Student: The target is the PA2169 family four-helix-bundle protein from an Anaerolineales bacterium.

Target sequence: MYKELESRYNDKLSDSDIVETLNELITICLDGVAGYEMAAEAADRERSRVMFQAYAGQRRVFAEQLSAFVSQHGGKPARNEHIAGELHQAWLGLRAALSGGDYAILAECARGDSYAVAKYHEALEAELPEDIHEIVQEQYSEISQAQAKMNDLATLAS

Starting minibinder: SLEEKLIEAIAELNTGNPERIEKIKAAVKKKVSEVPQKKIEKVIRKLEAFNSSNDSGSDEALNIVYVLLELAFDIDLEEVFADEDDD

Here is the predicted structure of the unmutated complex.
């Protein structure tokens, strides 16, 4: 009997699948924390620094929310054992962008969030339990708004 | 004029404080001649989109608009708003 046929009779993910899906999103959020913290450190303007810090904080809260569900489903929440100032995956280009000025930094933030949006969209295609789906959907909406705002600021470059 | 359209778009911001609107207008007017016309056109379009959105009154959305104005015109709105109480 194929797993696909069992899935049709049983529209729920296993605890292991839930944990794996959420841990991928937790890692995405923690990568974003490091990225936005670096952007905040590089920002010249206090208002921009506060904006980047707020997005880093948002991603930290998102990771904490998902970690609670991972624990509830018998898993161990993903953690980043970051070296200070280390960037990961979609955020790797940010360090080079620091020398390119504010618009280059904003463009890298938009790109990092585009990756996060894609990963959240993938997770929402899974049959997550309703309470988890609601939280992931809300986080997806918030990250999509952040991506759009970073892109709006970045496209002011002339 | 392009400056007039910019000032009109700024005037429509829902800051809840008309004194802030006037301070933003004054700060931007001092800088507008130093900014390429294409960038001013982009700013106008983004302000108009913001002003027509359902979020136009939220503090978070307004803060993004303030960042946009600071970047486009090289101004510091924290300093501009610091004079609200006139010492």
């Amino acid at each position: 009997m194929y797993k696909e046929l069992e899935s049709r009779y049983n529209d729920k993910l296993s605890d292991s699948d839930i944990v794996e899906t959420l841990n991928e999103l937790i890692t995405i959020c923690l990568d974003g924390v490091a990225g936005y913290e670096m952007a905040a450190e590089a920002a010249d303007r206090e208002r921009s620094r506060v904006m980047f810090q707020a997005y880093a904080g948002q991603r930290r809260v998102f990771a904490e929310q998902l970690s609670a569900f991972v624990s509830q489903h018998g898993g161990k929440p993903a953690r980043n054992e970051h070296i200070a100032g280390e960037l990961h995956q979609a955020w790797l280009g940010l360090r080079a962008a620091l020398s390119g000025g504010d618009y280059a930094i904003l463009a890298e933030c938009a790109r990092g969030d585009s990756y996060a949006v894609a990963k959240y969209h993938e997770a929402l295609e899974a049959e997550l339990p309703e309470d988890i789906h609601e939280i992931v959907q809300e986080q997806y909406s918030e990250i999509s708004q952040a991506q759009a705002k970073m892109n709006d600021l970045a496209t002011l470059a002339s | 004029s392009l400056e007039e359209k910019l000032i009109e778009a700024i005037a429509e911001l829902n800051t809840g404080n008309p004194e802030r609107i006037e301070k933003i207008k004054a700060a931007v007017k001092k800088k507008v001649s130093e900014v390429p016309q294409k960038k001013i056109e982009k700013v106008i379009r983004k302000l108009e989109a913001f002003n027509s959105s359902n979020d136009s009154g939220s503090d978070e959305a307004l803060n993004i608009v303030y960042v946009l104005l600071e970047l486009a015109f090289d101004i510091d709105l924290e300093e501009v708003f610091a004079d609200e109480d006139d010492d």

Tutor: Every structure and binding outcome here is a computational prediction, not a measurement.

Student: What does E70I do to the binder?

Tutor: Predicted affinity falls sharply. E70, in the binder's helix 4, lies against target R47 and forms a salt bridge with it. Isoleucine has no charge to pair with arginine, which may be why no reliable complex emerges. The starting design remains our template, the design that each change is made on.

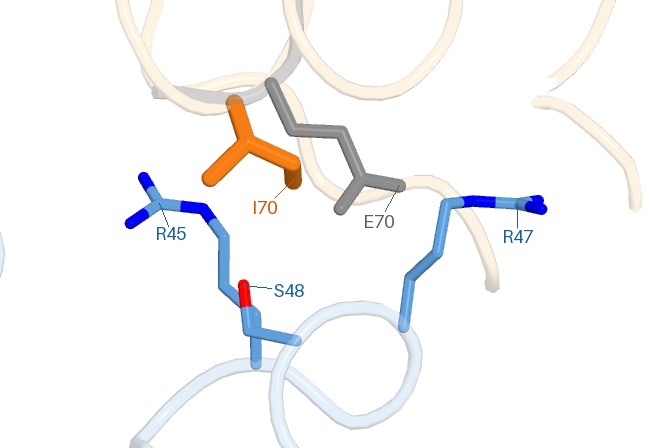
E70I is overlaid on the earlier pose near target R45, R47 and S48, with the old side chain gray, the new one orange and target residues blue. The close-ups each come from a single predicted structure, whose polar contacts are dashed; a bond that most other predictions lack is treated as absent in the text.

Student: And E70R?

Tutor: This candidate is also a far poorer predicted binder, with no dependable placement. A positive charge facing target R47 probably turns attraction into repulsion.

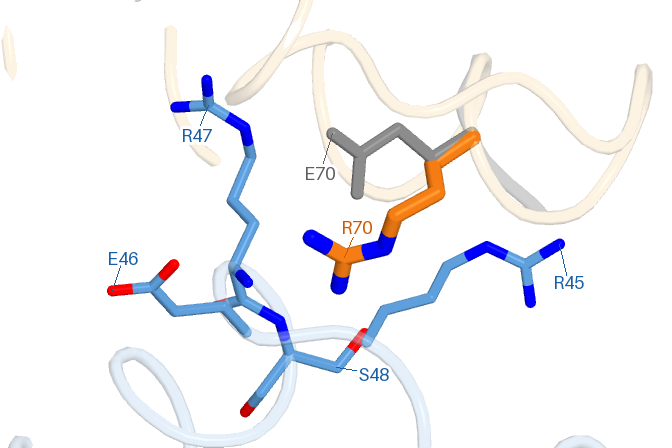
E70R is overlaid on the earlier pose beside target R45, E46, R47 and S48.

Student: What about S56R?

Tutor: Computed binding is essentially unchanged, so the template stays. Neither serine nor arginine at this loop position keeps a steady contact with the target.

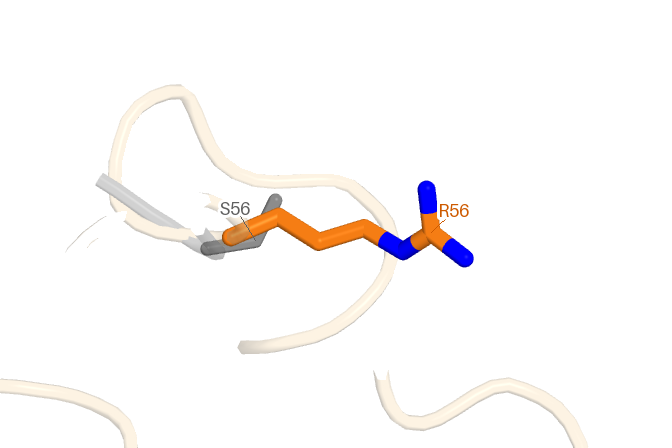
S56R is shown with no target residue close enough to draw.

Student: How does K46N fare?

Tutor: It is predicted to improve binding and becomes the template. In helix 3, K46 makes a salt bridge and a backbone hydrogen bond with target D152, and also contacts T155 and L156. Asparagine simply rests against D152. Meanwhile, binder N63 gains a hydrogen bond to the backbone of target R47, though it and binder E78 lose their packing against that residue. These contacts don't readily explain the gain.

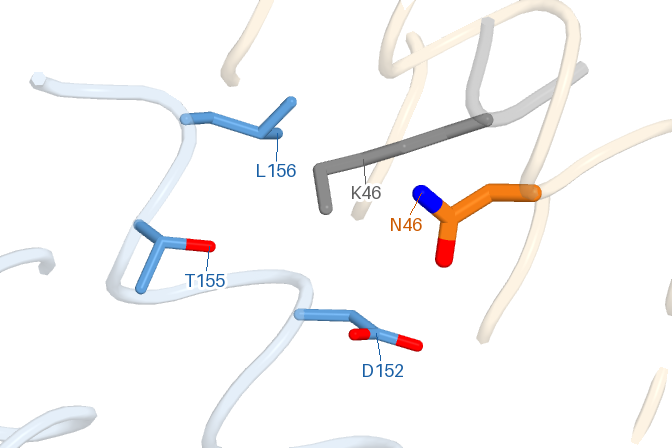
K46N is shown with target D152, T155 and L156.

Student: What happens with N63V?

Tutor: Computed binding goes down, and we keep N63. From helix 4, the asparagine hydrogen-bonds to target R47, including its backbone. Valine instead nestles against target V50 and M51, and that nonpolar contact apparently cannot repay the lost bonds.

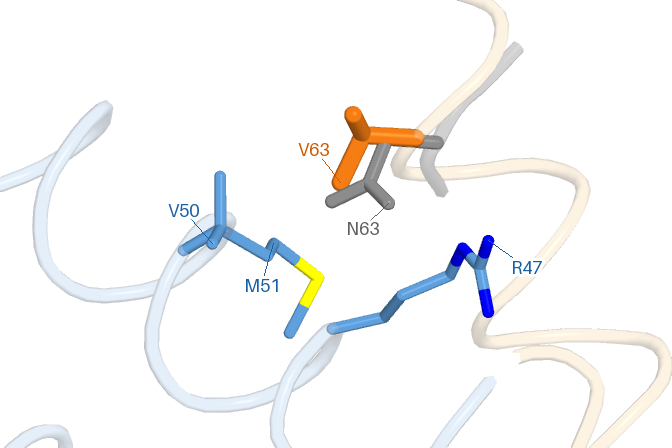
N63V appears beside target R47, V50 and M51.

Student: Suppose we combine L71F and A72W?

Tutor: The pair is predicted to bind far more weakly and is dropped. In helix 4, L71 fits against target D102 and L153, with a backbone hydrogen bond to Y103, while A72 only grazes target Y103 and L156. The candidate has no convincing docked position. Bulky rings may crowd the interface, but neither change can be blamed alone.

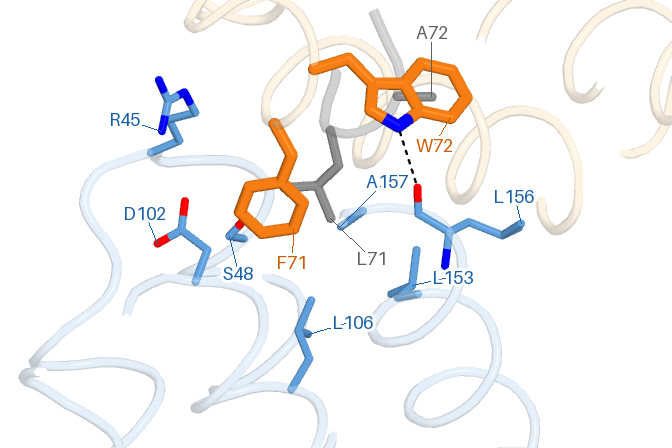
L71F and A72W are shown with target residues including D102, L106, L153 and L156.

Student: And L68F with E84V?

Tutor: Predicted affinity rises, and both changes enter the template. L68 in helix 4 touches target L153 and L156; phenylalanine keeps both and also reaches K149 and D152. Binder N46 gains a hydrogen bond to target D152, and binder E70 a salt bridge to target R45. Loop position 84 has no lasting target contact before or after. The ring's broader packing is thus the likelier cause, though no candidate separates the two changes.

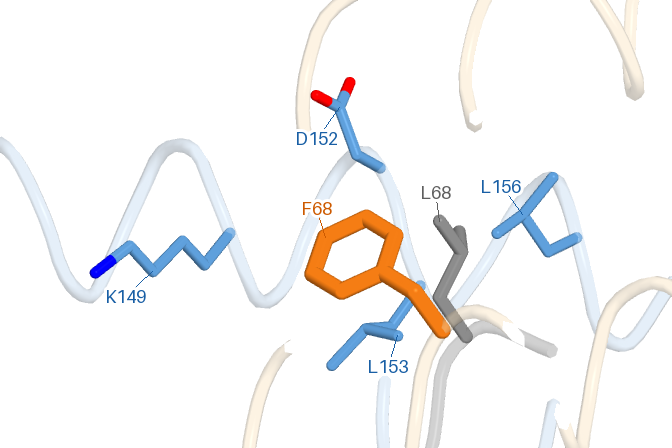
L68F is shown among target K149, D152, L153 and L156.

Student: What does L71D give?

Tutor: A much poorer predicted binder, so L71 stays. The leucine now sits against target R45, D102 and L153, whereas the aspartate candidate cannot be placed with confidence. It plausibly loses hydrophobic packing while bringing a negative charge near acidic D102.

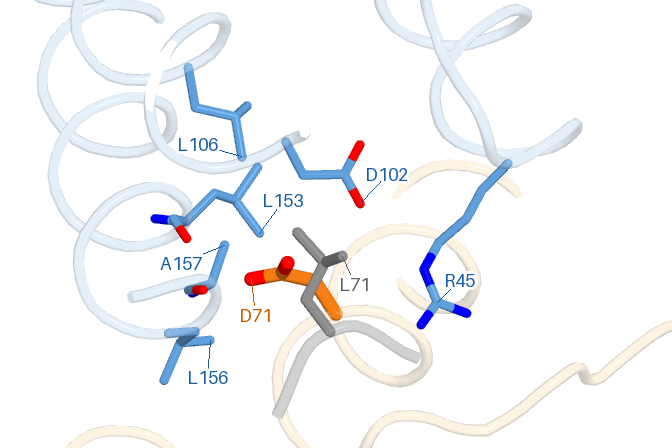
L71D is overlaid on the earlier pose near target R45, D102, L106 and L153.

Student: How about K39F plus K42H?

Tutor: Computed binding goes down steeply, and neither is kept. Both lysines sit in helix 3 and touch target L156. K39 hydrogen-bonds to the backbone of target L156 and S158, and K42 forms a salt bridge with target D152. The candidate has no trustworthy bound structure. Losing those polar links could be responsible, but the two effects can't be separated.

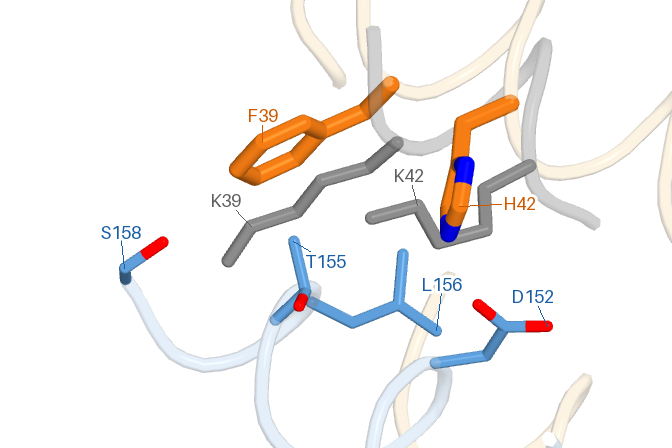
K39F and K42H appear with target D152, T155, L156 and S158.

Student: What is the effect of E70M?

Tutor: It is predicted to impair binding severely, leaving the template as it is. E70 now pairs with both target R45 and R47; with methionine, the binding arrangement is uncertain. A flexible neutral chain, like isoleucine and arginine earlier, fails to replace glutamate, suggesting that the negative charge matters.

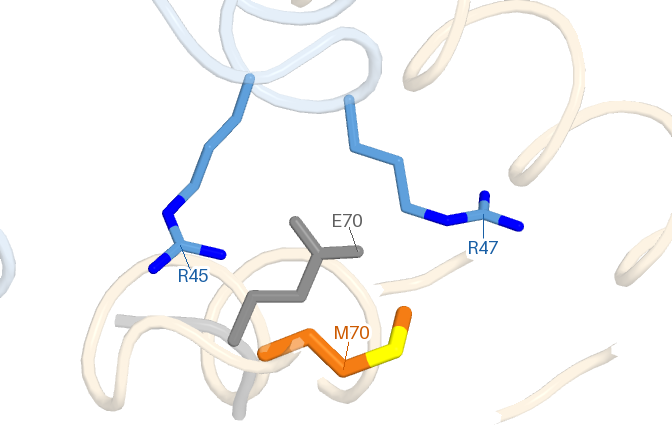
E70M is overlaid on the earlier pose next to target R45 and R47.

Student: And K39E together with E60D?

Tutor: Predicted affinity falls a long way, so both are discarded. The binder docks differently. K39's hydrogen bonds to the end of the target chain vanish, as does the faint contact of E60, in helix 4, with target A54. Neither replacement holds a steady contact. Glutamate cannot donate hydrogen bonds as lysine does, a possible cause, although E60D may contribute.

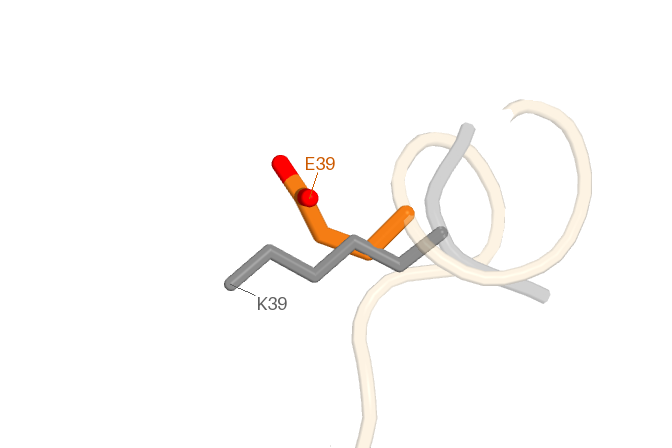
K39E is shown with the old binder overlaid on the new pose and no target residue close enough to draw.

Student: What comes of L77V?

Tutor: Predicted affinity holds about level, and the template keeps L77. In helix 5, leucine only brushes target R47, while valine packs against it. Binder N63 also gains packing there, but binder E70 loses its salt bridge to R47, so the effects may cancel.

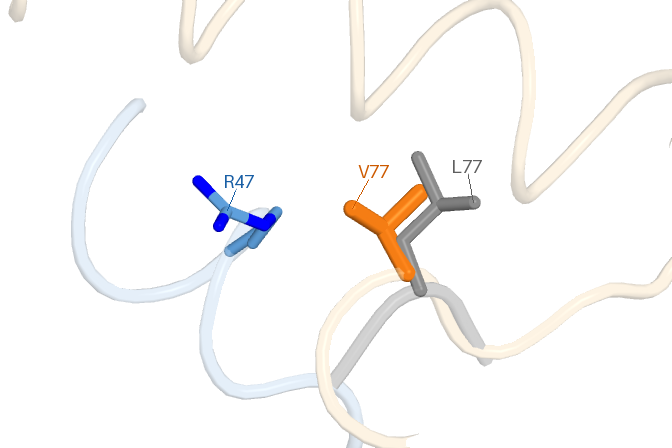
L77V is shown beside target R47.

Student: What about K42I?

Tutor: This candidate is predicted to bind more tightly and becomes the template. Isoleucine gives up the salt bridge to target D152, but still lies against D152 and L156 and adds T155. Nonpolar packing seems to suit this stretch of target helix better than a flexible lysine's charge pair.

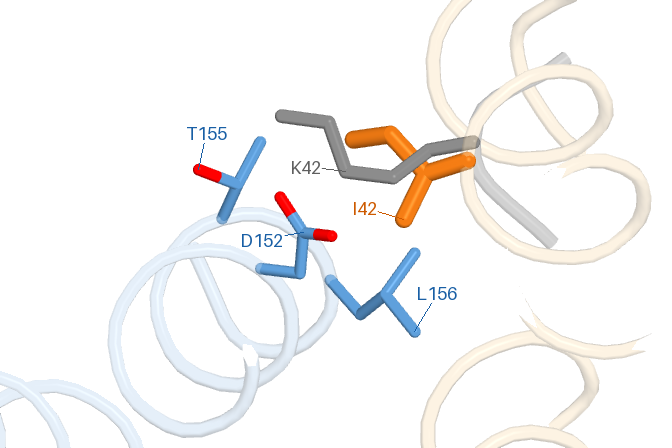
K42I appears with target D152, T155 and L156.

Student: How does Y66L do?

Tutor: Computed binding hardly moves, and Y66 stays. Either side chain leans on target R47 from helix 4, so the aromatic ring and hydroxyl appear dispensable.

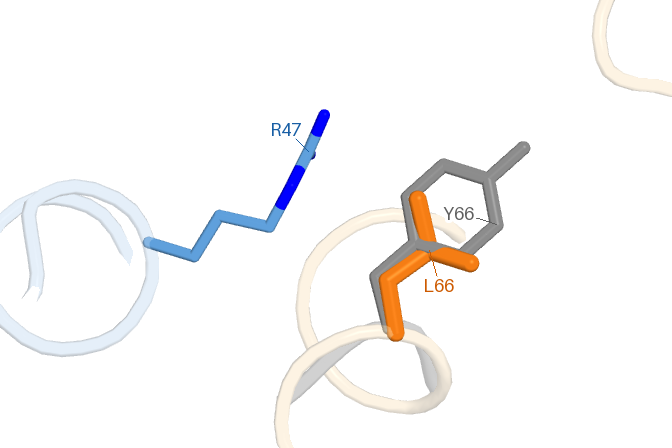
Y66L is shown next to target R47.

Student: And E60Y?

Tutor: It is about as good a predicted binder as the template and is not adopted. Tyrosine touches target A54 just as glutamate now does, so the larger side chain finds no new partner.

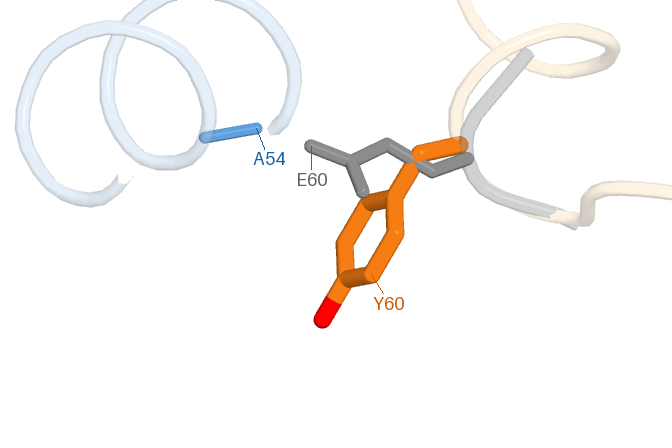
E60Y is shown beside target A54.

Student: What happens with N46D?

Tutor: Predicted affinity is much the same, so N46 remains. A hydrogen bond to target D152 gives way to a salt bridge with target K149, apparently an even trade.

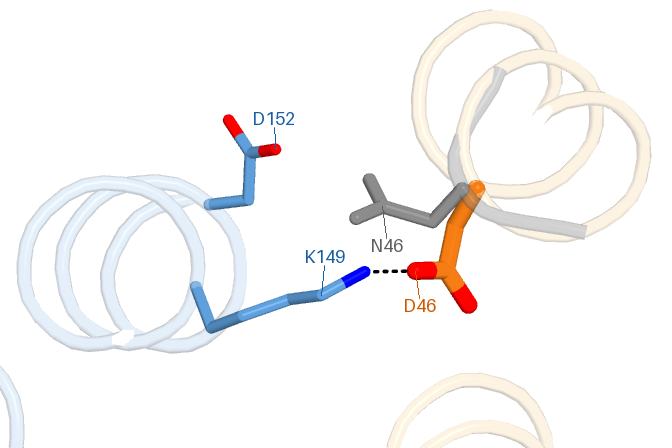
N46D appears with target K149 and D152.

Student: Which design comes out best overall?

Tutor: The template carrying K42I, K46N, L68F and E84V. It is a far better predicted binder than the start, with a confidently modelled interface.

Final sequence: SLEEKLIEAIAELNTGNPERIEKIKAAVKKKVSEVPQKKIEIVIRNLEAFNSSNDSGSDEALNIVYVFLELAFDIDLEEVFADVDDD

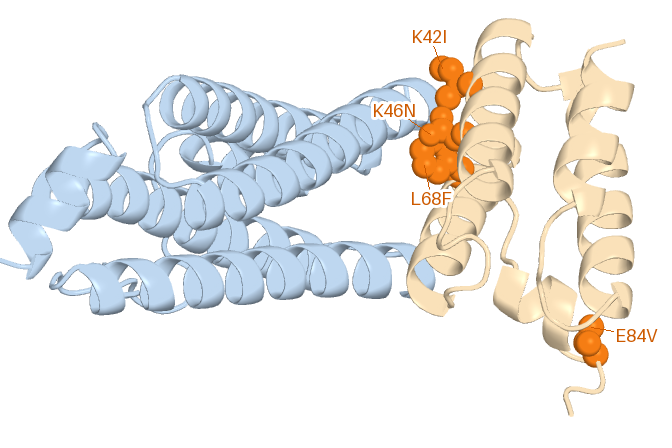
The whole final complex shows the target in pale blue, the binder in pale orange and side chains that differ from the start as orange spheres.

Student: So what does this target want from a binder?

Tutor: The predictions favor acidic side chains facing target R45 and R47, above all binder E70, accompanied by D74 and E78. They also favor a hydrogen-bonding asparagine at binder position 63. Alongside these, the binder's hydrophobic I64, V67, F68 and L71 cover the target surface around M51, K149, L153 and L156. From helix 3, the favored set is nonpolar I42, a short polar residue such as asparagine or aspartate at 46, and K39 reaching the backbone at the target's end.

The predictions argue against removing the charge at binder position 70, putting aspartate at 71 or valine at 63. They also disfavor the paired changes that enlarge 71 and 72 or replace K39, though individual blame there is uncertain. Positions 56, 60, 66 and 77 tolerate the single changes tried, with no clear predicted gain.